Side-chain swaps in a minibinder against a CheC domain protein

A phenylalanine stands out from a strand of the target, a CheC domain protein from Synergistota, and side chains from a 74-residue minibinder gather around its ring. All structures and outcomes described here are computed predictions, and none has been measured.

Target sequence: MKDLKLLSVMVQAFAVSTVKVSKSLGLSIKVDKGAIAPGIKSKTACAAALIGVIGEDFKGSVSLLIDNEAFNYIIKVMSGGMISNPSPDDPISMSALGELTNMICGSALQELSKSYSKHVDTTPPQMFSGENLKSVPSESPDIKYYTIPMSCDPEGGRLYLVLGFR

Starting binder sequence: MIRVRYGDLEIIFKRKKDKDSDKDEVYIIVKRGKITHPFIYDVKKSVTLDDVVENNHGISLDNVPPGYTIEESN

Computed backbone of the complex, before any changes:
Amino acid sequence: MKDLKLLSVMVQAFAVSTVKVSKSLGLSIKVDKGAIAPGIKSKTACAAALIGVIGEDFKGSVSLLIDNEAFNYIIKVMSGGMISNPSPDDPISMSALGELTNMICGSALQELSKSYSKHVDTTPPQMFSGENLKSVPSESPDIKYYTIPMSCDPEGGRLYLVLGFR
Amino acid sequence: MIRVRYGDLEIIFKRKKDKDSDKDEVYIIVKRGKITHPFIYDVKKSVTLDDVVENNHGISLDNVPPGYTIEESN
């Protein structure tokens, strides 16, 4: 009941915020609403960014997982073409991924503050890269997960927001 | 296992060997306070955990930046 309402509001806030932030950056990212699902449903990625969220009403994490195609597209656009060959080995490319994730999270938390506690702290983003990278469930059984799948349209490539909250 | 600490942040790197594959898996477990979130990815068997830490965080185990502590254990 209350937990289901919170999860629904969170999913909507993050989905709307992804589209809003994307447009402000000149990115064309589409949320696959029909594939939004409970649990960790991400496909494999090449890179991820993780933000911790600490508030009175909810605690957890937000992860953005991104495949190679989406990574290349997004970093090129965000850099204004200054980064011609984005790479997970490039700290500037990875910093841009962290910035995107931070902007989405900040926008979504602002939306959530209309209905829930306004006192929410976030961590700086932590970025990771690796072959066949994926999020896995925490050992803590009280964390509920939701996955918001997205695609770069028409450029191709896929991204996933994985929300894990208690 | 390699444990990296900086303030209230803790990142744990663990290798999980896979005898049935030409690759192993690495868990990255990020802890900040009571928040824990793991990731997993594949590595070639020739890649060490030291390589993983350096590649993902730019931290040389021979030249640890100020404020960081690094522990290795089995």

That phenylalanine is F128, and the binder meets it with I28 and V30 on strand 3, F39 on strand 4 and H57 on helix 1. Binder V30 and F39 also reach target L50. Alongside this hydrophobic patch, strand 4 makes backbone hydrogen bonds with target E131, K134 and V136, while binder K23 forms a salt bridge with E131.

Step 1 is Y41I, on binder strand 4, where the tyrosine lies against target G130 and L133. Predicted affinity rises sharply, and this variant becomes the running best. Isoleucine touches the same residues, while binder D42 settles against target N132 and binder H57 leaves target F128. A compact, beta-branched side chain may suit this strand better, though the contacts hardly explain so large a gain.

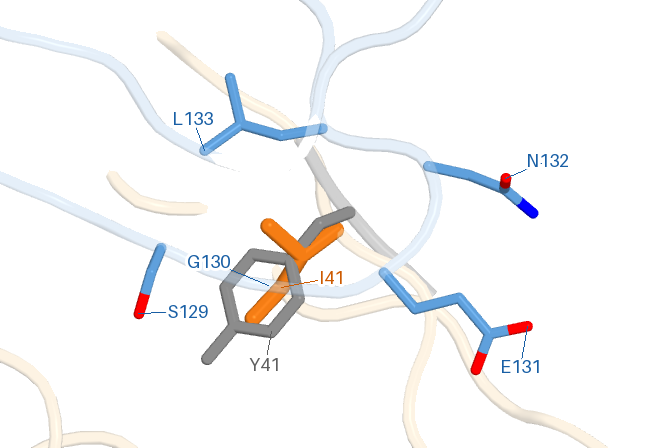
Y41I beside target G130, N132 and L133, with the old side chain gray, the new one orange and target residues blue. Only one of the repeated predictions is pictured each time, with dashes for its possible hydrogen bonds; the text goes by what most predictions agree on, which may be fewer bonds.

Step 2 tries F39L on the same strand. The binder's ring touches target L50, S63, F128, K134 and S135. Predicted affinity holds about level, so F39 stays. Leucine keeps L50, F128 and S135, which suggests that covering the hydrophobic patch matters more here than being aromatic.

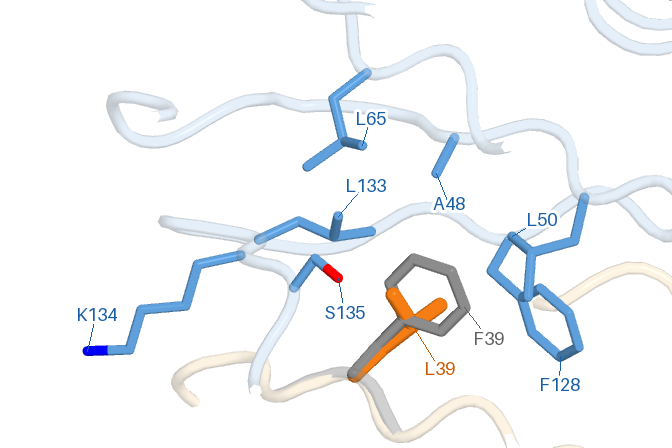
F39L among target L50, F128, K134 and S135.

Step 3 moves to helix 1 with N56F. In the running best, this asparagine rests on target F128 and hydrogen bonds to the backbone of target S129. The swap is expected to hurt badly and is dropped. Phenylalanine touches target Q126 and F128, and binder F39 gains target L133, but the hydrogen bond is gone. Added hydrophobic surface probably cannot repay the loss of a well-placed polar partner for the backbone.

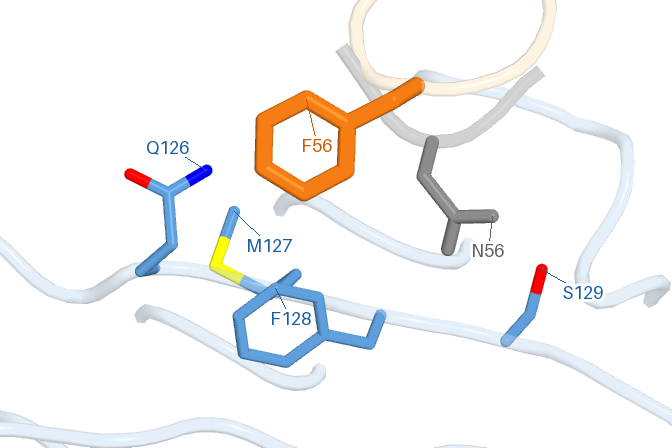
N56F near target Q126, F128 and S129.

In step 4, V30L lengthens the strand 3 valine that sits against target L50 and F128. Predicted affinity falls steeply, and valine is retained. Leucine still meets F128 but trades L50 for target Q126. Both side chains are hydrophobic, so shape is the likely issue: valine branches close to the backbone and seems to fit where leucine cannot.

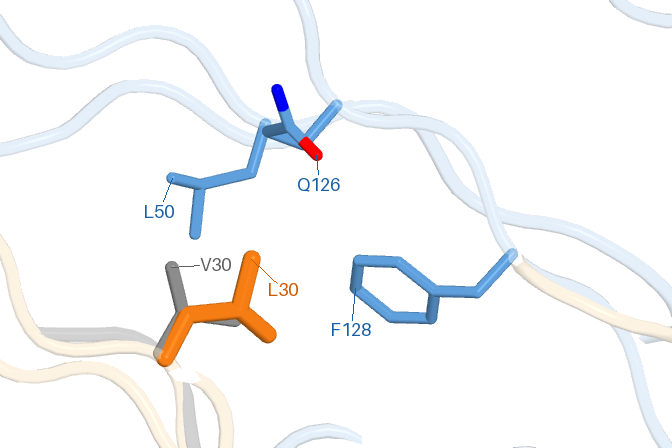
V30L with target L50, Q126 and F128.

Step 5 combines V30A and F39M, replacing binder residues that both cover target L50 and F128. Predicted affinity falls, and neither swap is kept. Alanine only grazes F128, while methionine lies against target F128, L133 and S135. Neither reaches L50, so thinner cover of the patch is a plausible cause, although the cost cannot be divided between them.

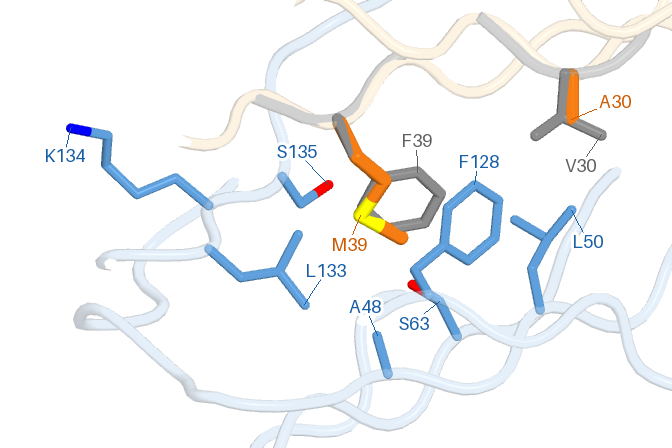
V30A and F39M around target L50, F128, L133 and S135.

Step 6 pairs V30W, at that same contact with target L50 and F128, with G33A, at a binder loop glycine that has no consistent target partner. Together they are expected to hurt greatly, and the running best stands. The variant cannot be placed reliably on the target, leaving no new contacts to read. Tryptophan may be too bulky, or the loop may need glycine's flexibility.

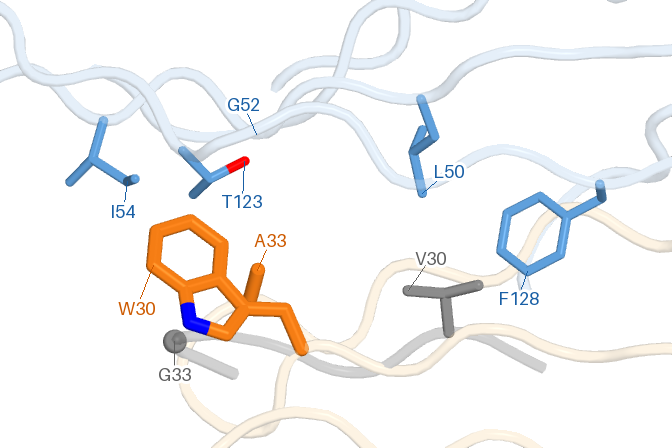
V30W and G33A, overlaid on the earlier design's pose, near target L50, I54 and F128.

Step 7 makes G33Y at that loop glycine and I40F on strand 4, where the isoleucine touches target V136 and pairs its backbone with target K134. Predicted affinity drops a long way, so both are discarded. Again the bound arrangement is too uncertain to interpret. Glycine 33 is also lost in the previous step, which casts suspicion on changing it, but the new ring at position 40 could equally be responsible.

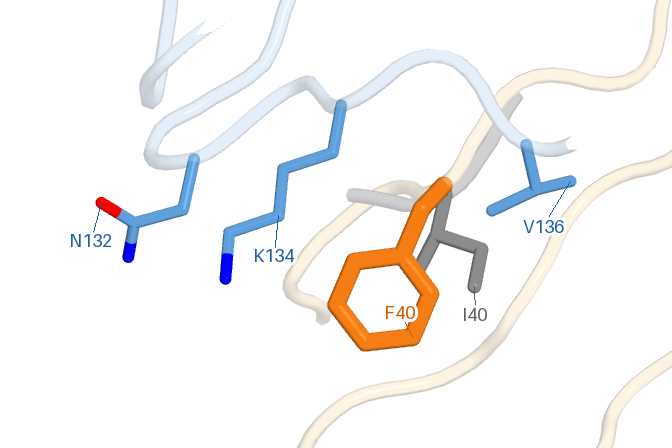
I40F beside target N132, K134 and V136.

Step 8 brings D42T together with N56Y. Binder D42, on strand 4, pairs its backbone with target E131, hydrogen bonds to target N132 and leans on both, while binder N56 meets target F128 and the S129 backbone. A large fall in predicted affinity rules the pair out. Threonine keeps only the backbone pairing, and tyrosine touches target M127 and F128 without the bond to S129. Lost polar contacts at either position could account for the fall.

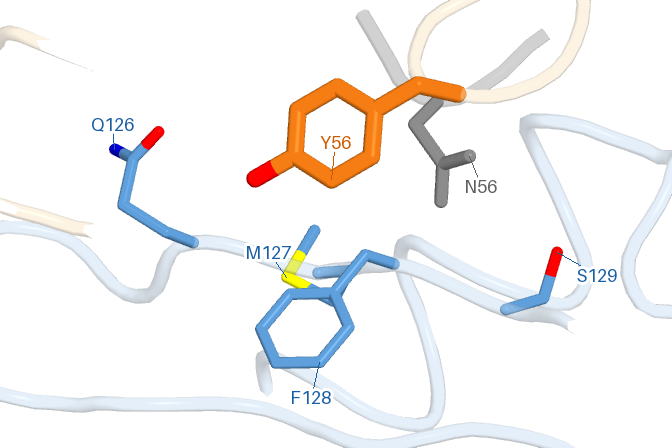
N56Y near target M127, F128 and S129.

Step 9 is I35T, at a strand 4 residue lying against target K59 and G60. Predicted affinity barely moves, and I35 remains. Threonine makes the same contacts, so a smaller, more polar beta-branched residue apparently serves about as well.

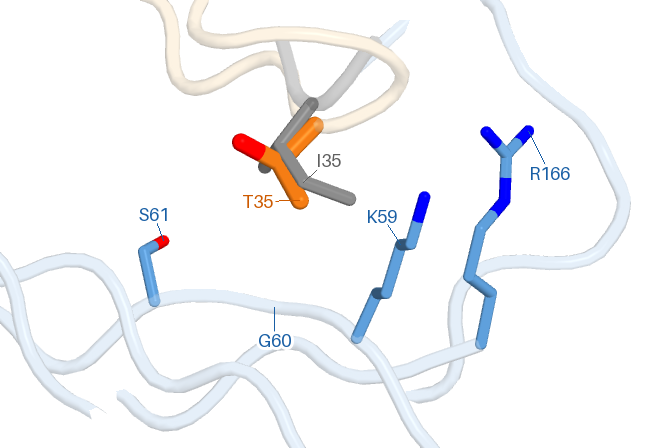
I35T with target K59, G60, S61 and R166.

Step 10 couples P38L with N56Y. The strand 4 proline pairs its backbone with target V136 and touches V136, P137 and S138, and the asparagine holds the target S129 backbone beside F128. The combination is expected to hurt and is set aside. Leucine keeps only the V136 contacts, and tyrosine rests on F128 and S129 with no hydrogen bond. Binder T36 gains target S138, and binder F39 gains target L133. The missing bond may again be the cost, though this pair alone cannot show that.

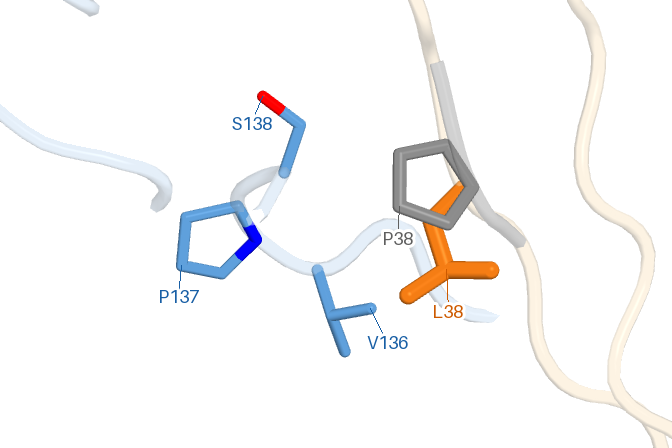
P38L beside target V136, P137 and S138.

Step 11 tries P38I and D42P, changing the binder's contacts with target V136 through S138 and with target E131 and N132. With predicted affinity essentially unchanged, neither is adopted. Isoleucine keeps the V136 pairing, touches V136 and S138, and adds a backbone hydrogen bond to target S135. Binder T36 and F39 make the same gains as in step 10. Proline 42, lacking a backbone NH, loses the E131 pairing and simply rests on N132. A gain may be cancelling a loss, or both swaps may be neutral.

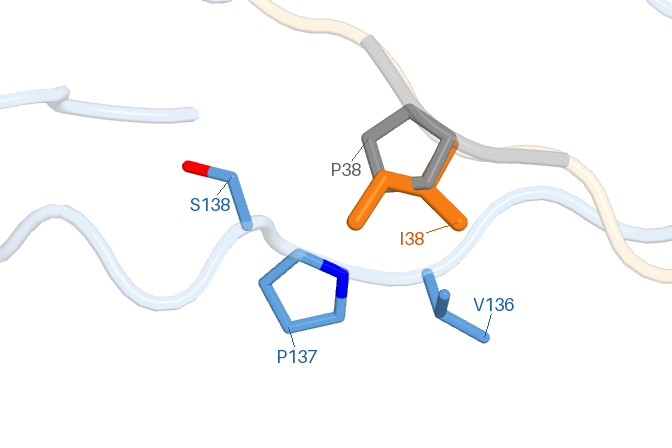
P38I beside target V136, P137 and S138.

Step 12 takes N56Y alone, replacing the asparagine that touches target F128 and bonds to the S129 backbone. Predicted affinity falls sharply, so N56 stays. Tyrosine retains only the F128 contact. This swap is thus sufficient for a large loss, and every aromatic replacement here removes the same hydrogen bond, making it the likely reason asparagine is preferred.

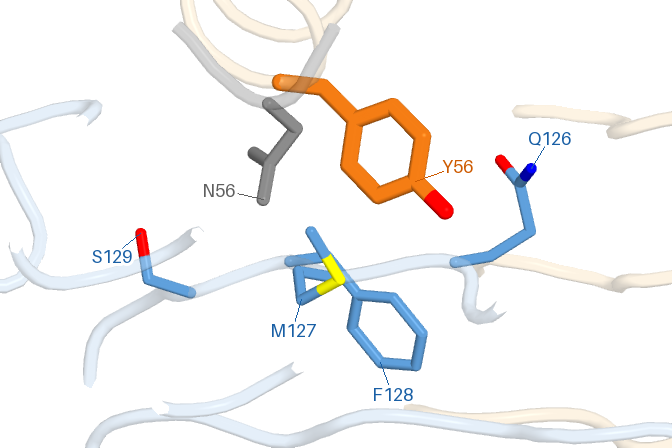
N56Y with target Q126, M127, F128 and S129.

In step 13, H37N alters a strand 4 histidine that touches target L50 and hydrogen bonds to target S61 and S135. Predicted affinity rises, and the swap joins Y41I in the running best. Asparagine keeps L50 and the S61 bond but gives up S135, while binder F39 gains target L133. The smaller polar group may let the strand settle more comfortably, which would make fit more valuable than the lost bond.

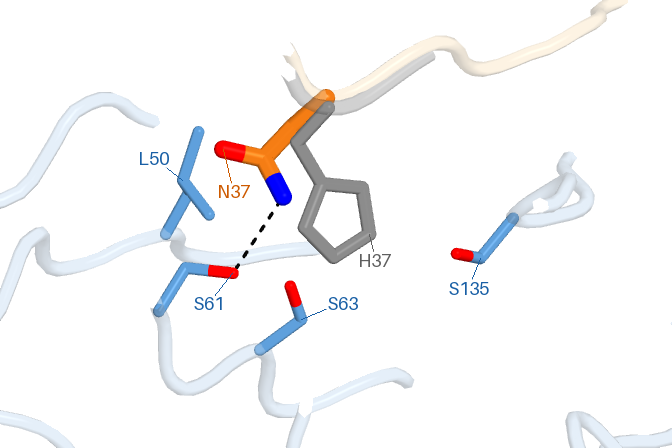
H37N among target L50, S61, S63 and S135.

Step 14 combines K34G and P38I. The binder's loop lysine only brushes target K59 and R166, and the proline lies along target V136, P137 and S138. The pair is expected to help, and both are carried forward. Glycine makes a backbone hydrogen bond to R166, while isoleucine keeps the V136 pairing and touches V136 and S138. Elsewhere, binder L9 reaches target Q126, binder I11 shifts from Q126 to F128, and binder T36 meets S138, though binder F39 loses target L133 and K134. Removing a positive charge near K59 and R166 could ease repulsion, and isoleucine generally suits a strand better than proline, but neither swap can be credited alone.

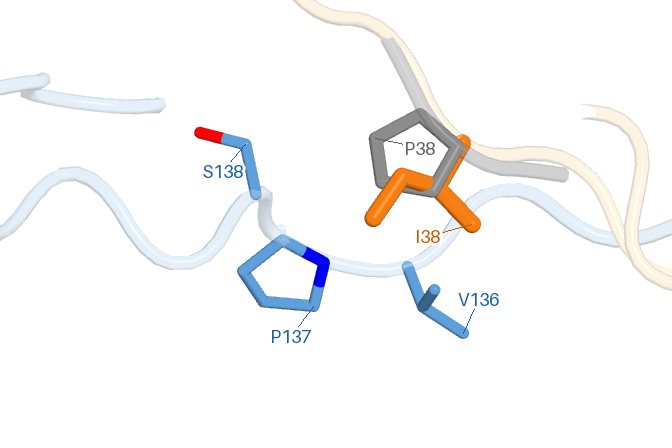
P38I with target V136, P137 and S138.

Step 15 is N55K, at a helix 1 asparagine in faint contact with target D89 and S129. Predicted affinity is much the same, and the running best stands. Lysine forms a salt bridge with D89, but at the rim of an interface, competition from water probably leaves such a pair worth little.

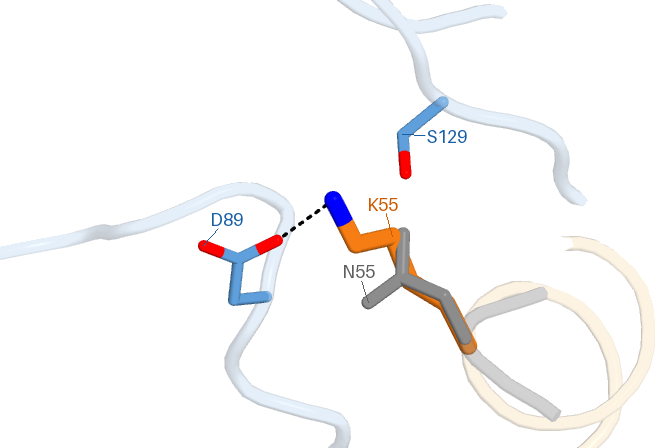
N55K near target D89 and S129.

Step 16 makes R32Q on strand 3, where the arginine touches and hydrogen bonds to target T123. The swap is expected neither to help nor to hurt, and R32 stays. Glutamine still touches T123 without the bond, and binder G34 loses its bond to target R166. Those bonds seem to contribute little on balance.

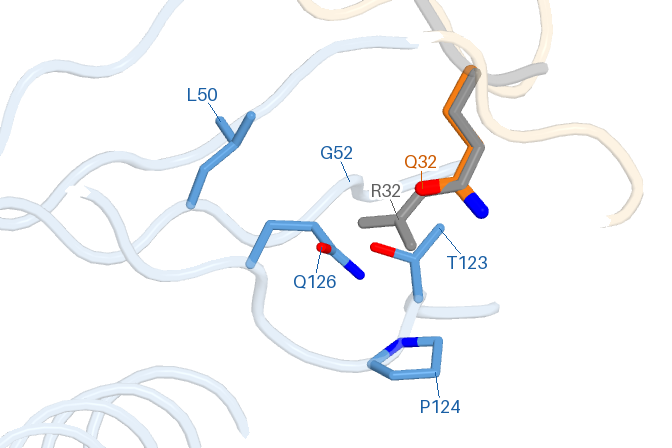
R32Q beside target T123, P124 and Q126.

Step 17 tries E25V, at a strand 3 glutamate that just grazes target K134. Predicted affinity stays level, so the swap is not kept. Valine finds no lasting target contact, consistent with a position outside the working interface.

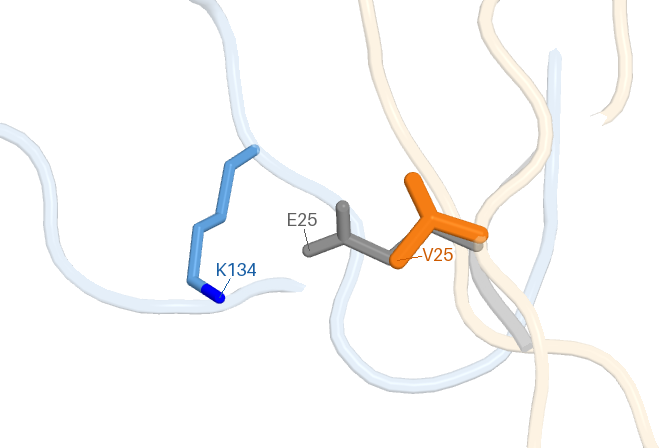
E25V near target K134.

The best design overall comes from step 14. It carries K34G, H37N, P38I and Y41I, its interface is confidently modelled, and its predicted affinity is far above that of the start.

Final binder sequence: MIRVRYGDLEIIFKRKKDKDSDKDEVYIIVKRGGITNIFIIDVKKSVTLDDVVENNHGISLDNVPPGYTIEESN

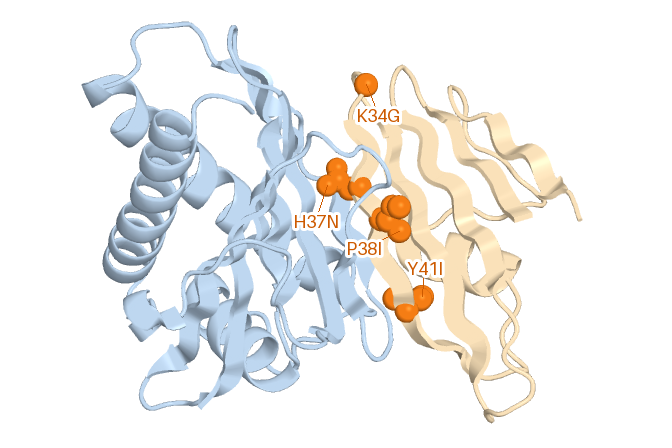
The whole final complex, with the target pale blue, the binder pale orange and side chains that differ from the start as orange spheres.

Against this target, the predictions favor a binder strand whose backbone at positions 38, 40 and 42 pairs with target V136, K134 and E131, next to closely fitted hydrophobic cover for target L50 and F128. On the binder, that means valine at 30 and phenylalanine or leucine at 39, with isoleucine preferred to tyrosine at 41. They favor asparagine at 37 for target S61 and at 56 for the target S129 backbone, and glycine at 34 together with isoleucine at 38. Binder positions 25, 32, 35 and 55 tolerate the swaps tried. The changes to avoid are larger side chains at 30 and aromatic rings at 56 and, less certainly because they appear only in pairs, alanine at 30 with methionine at 39 and replacements for glycine at 33.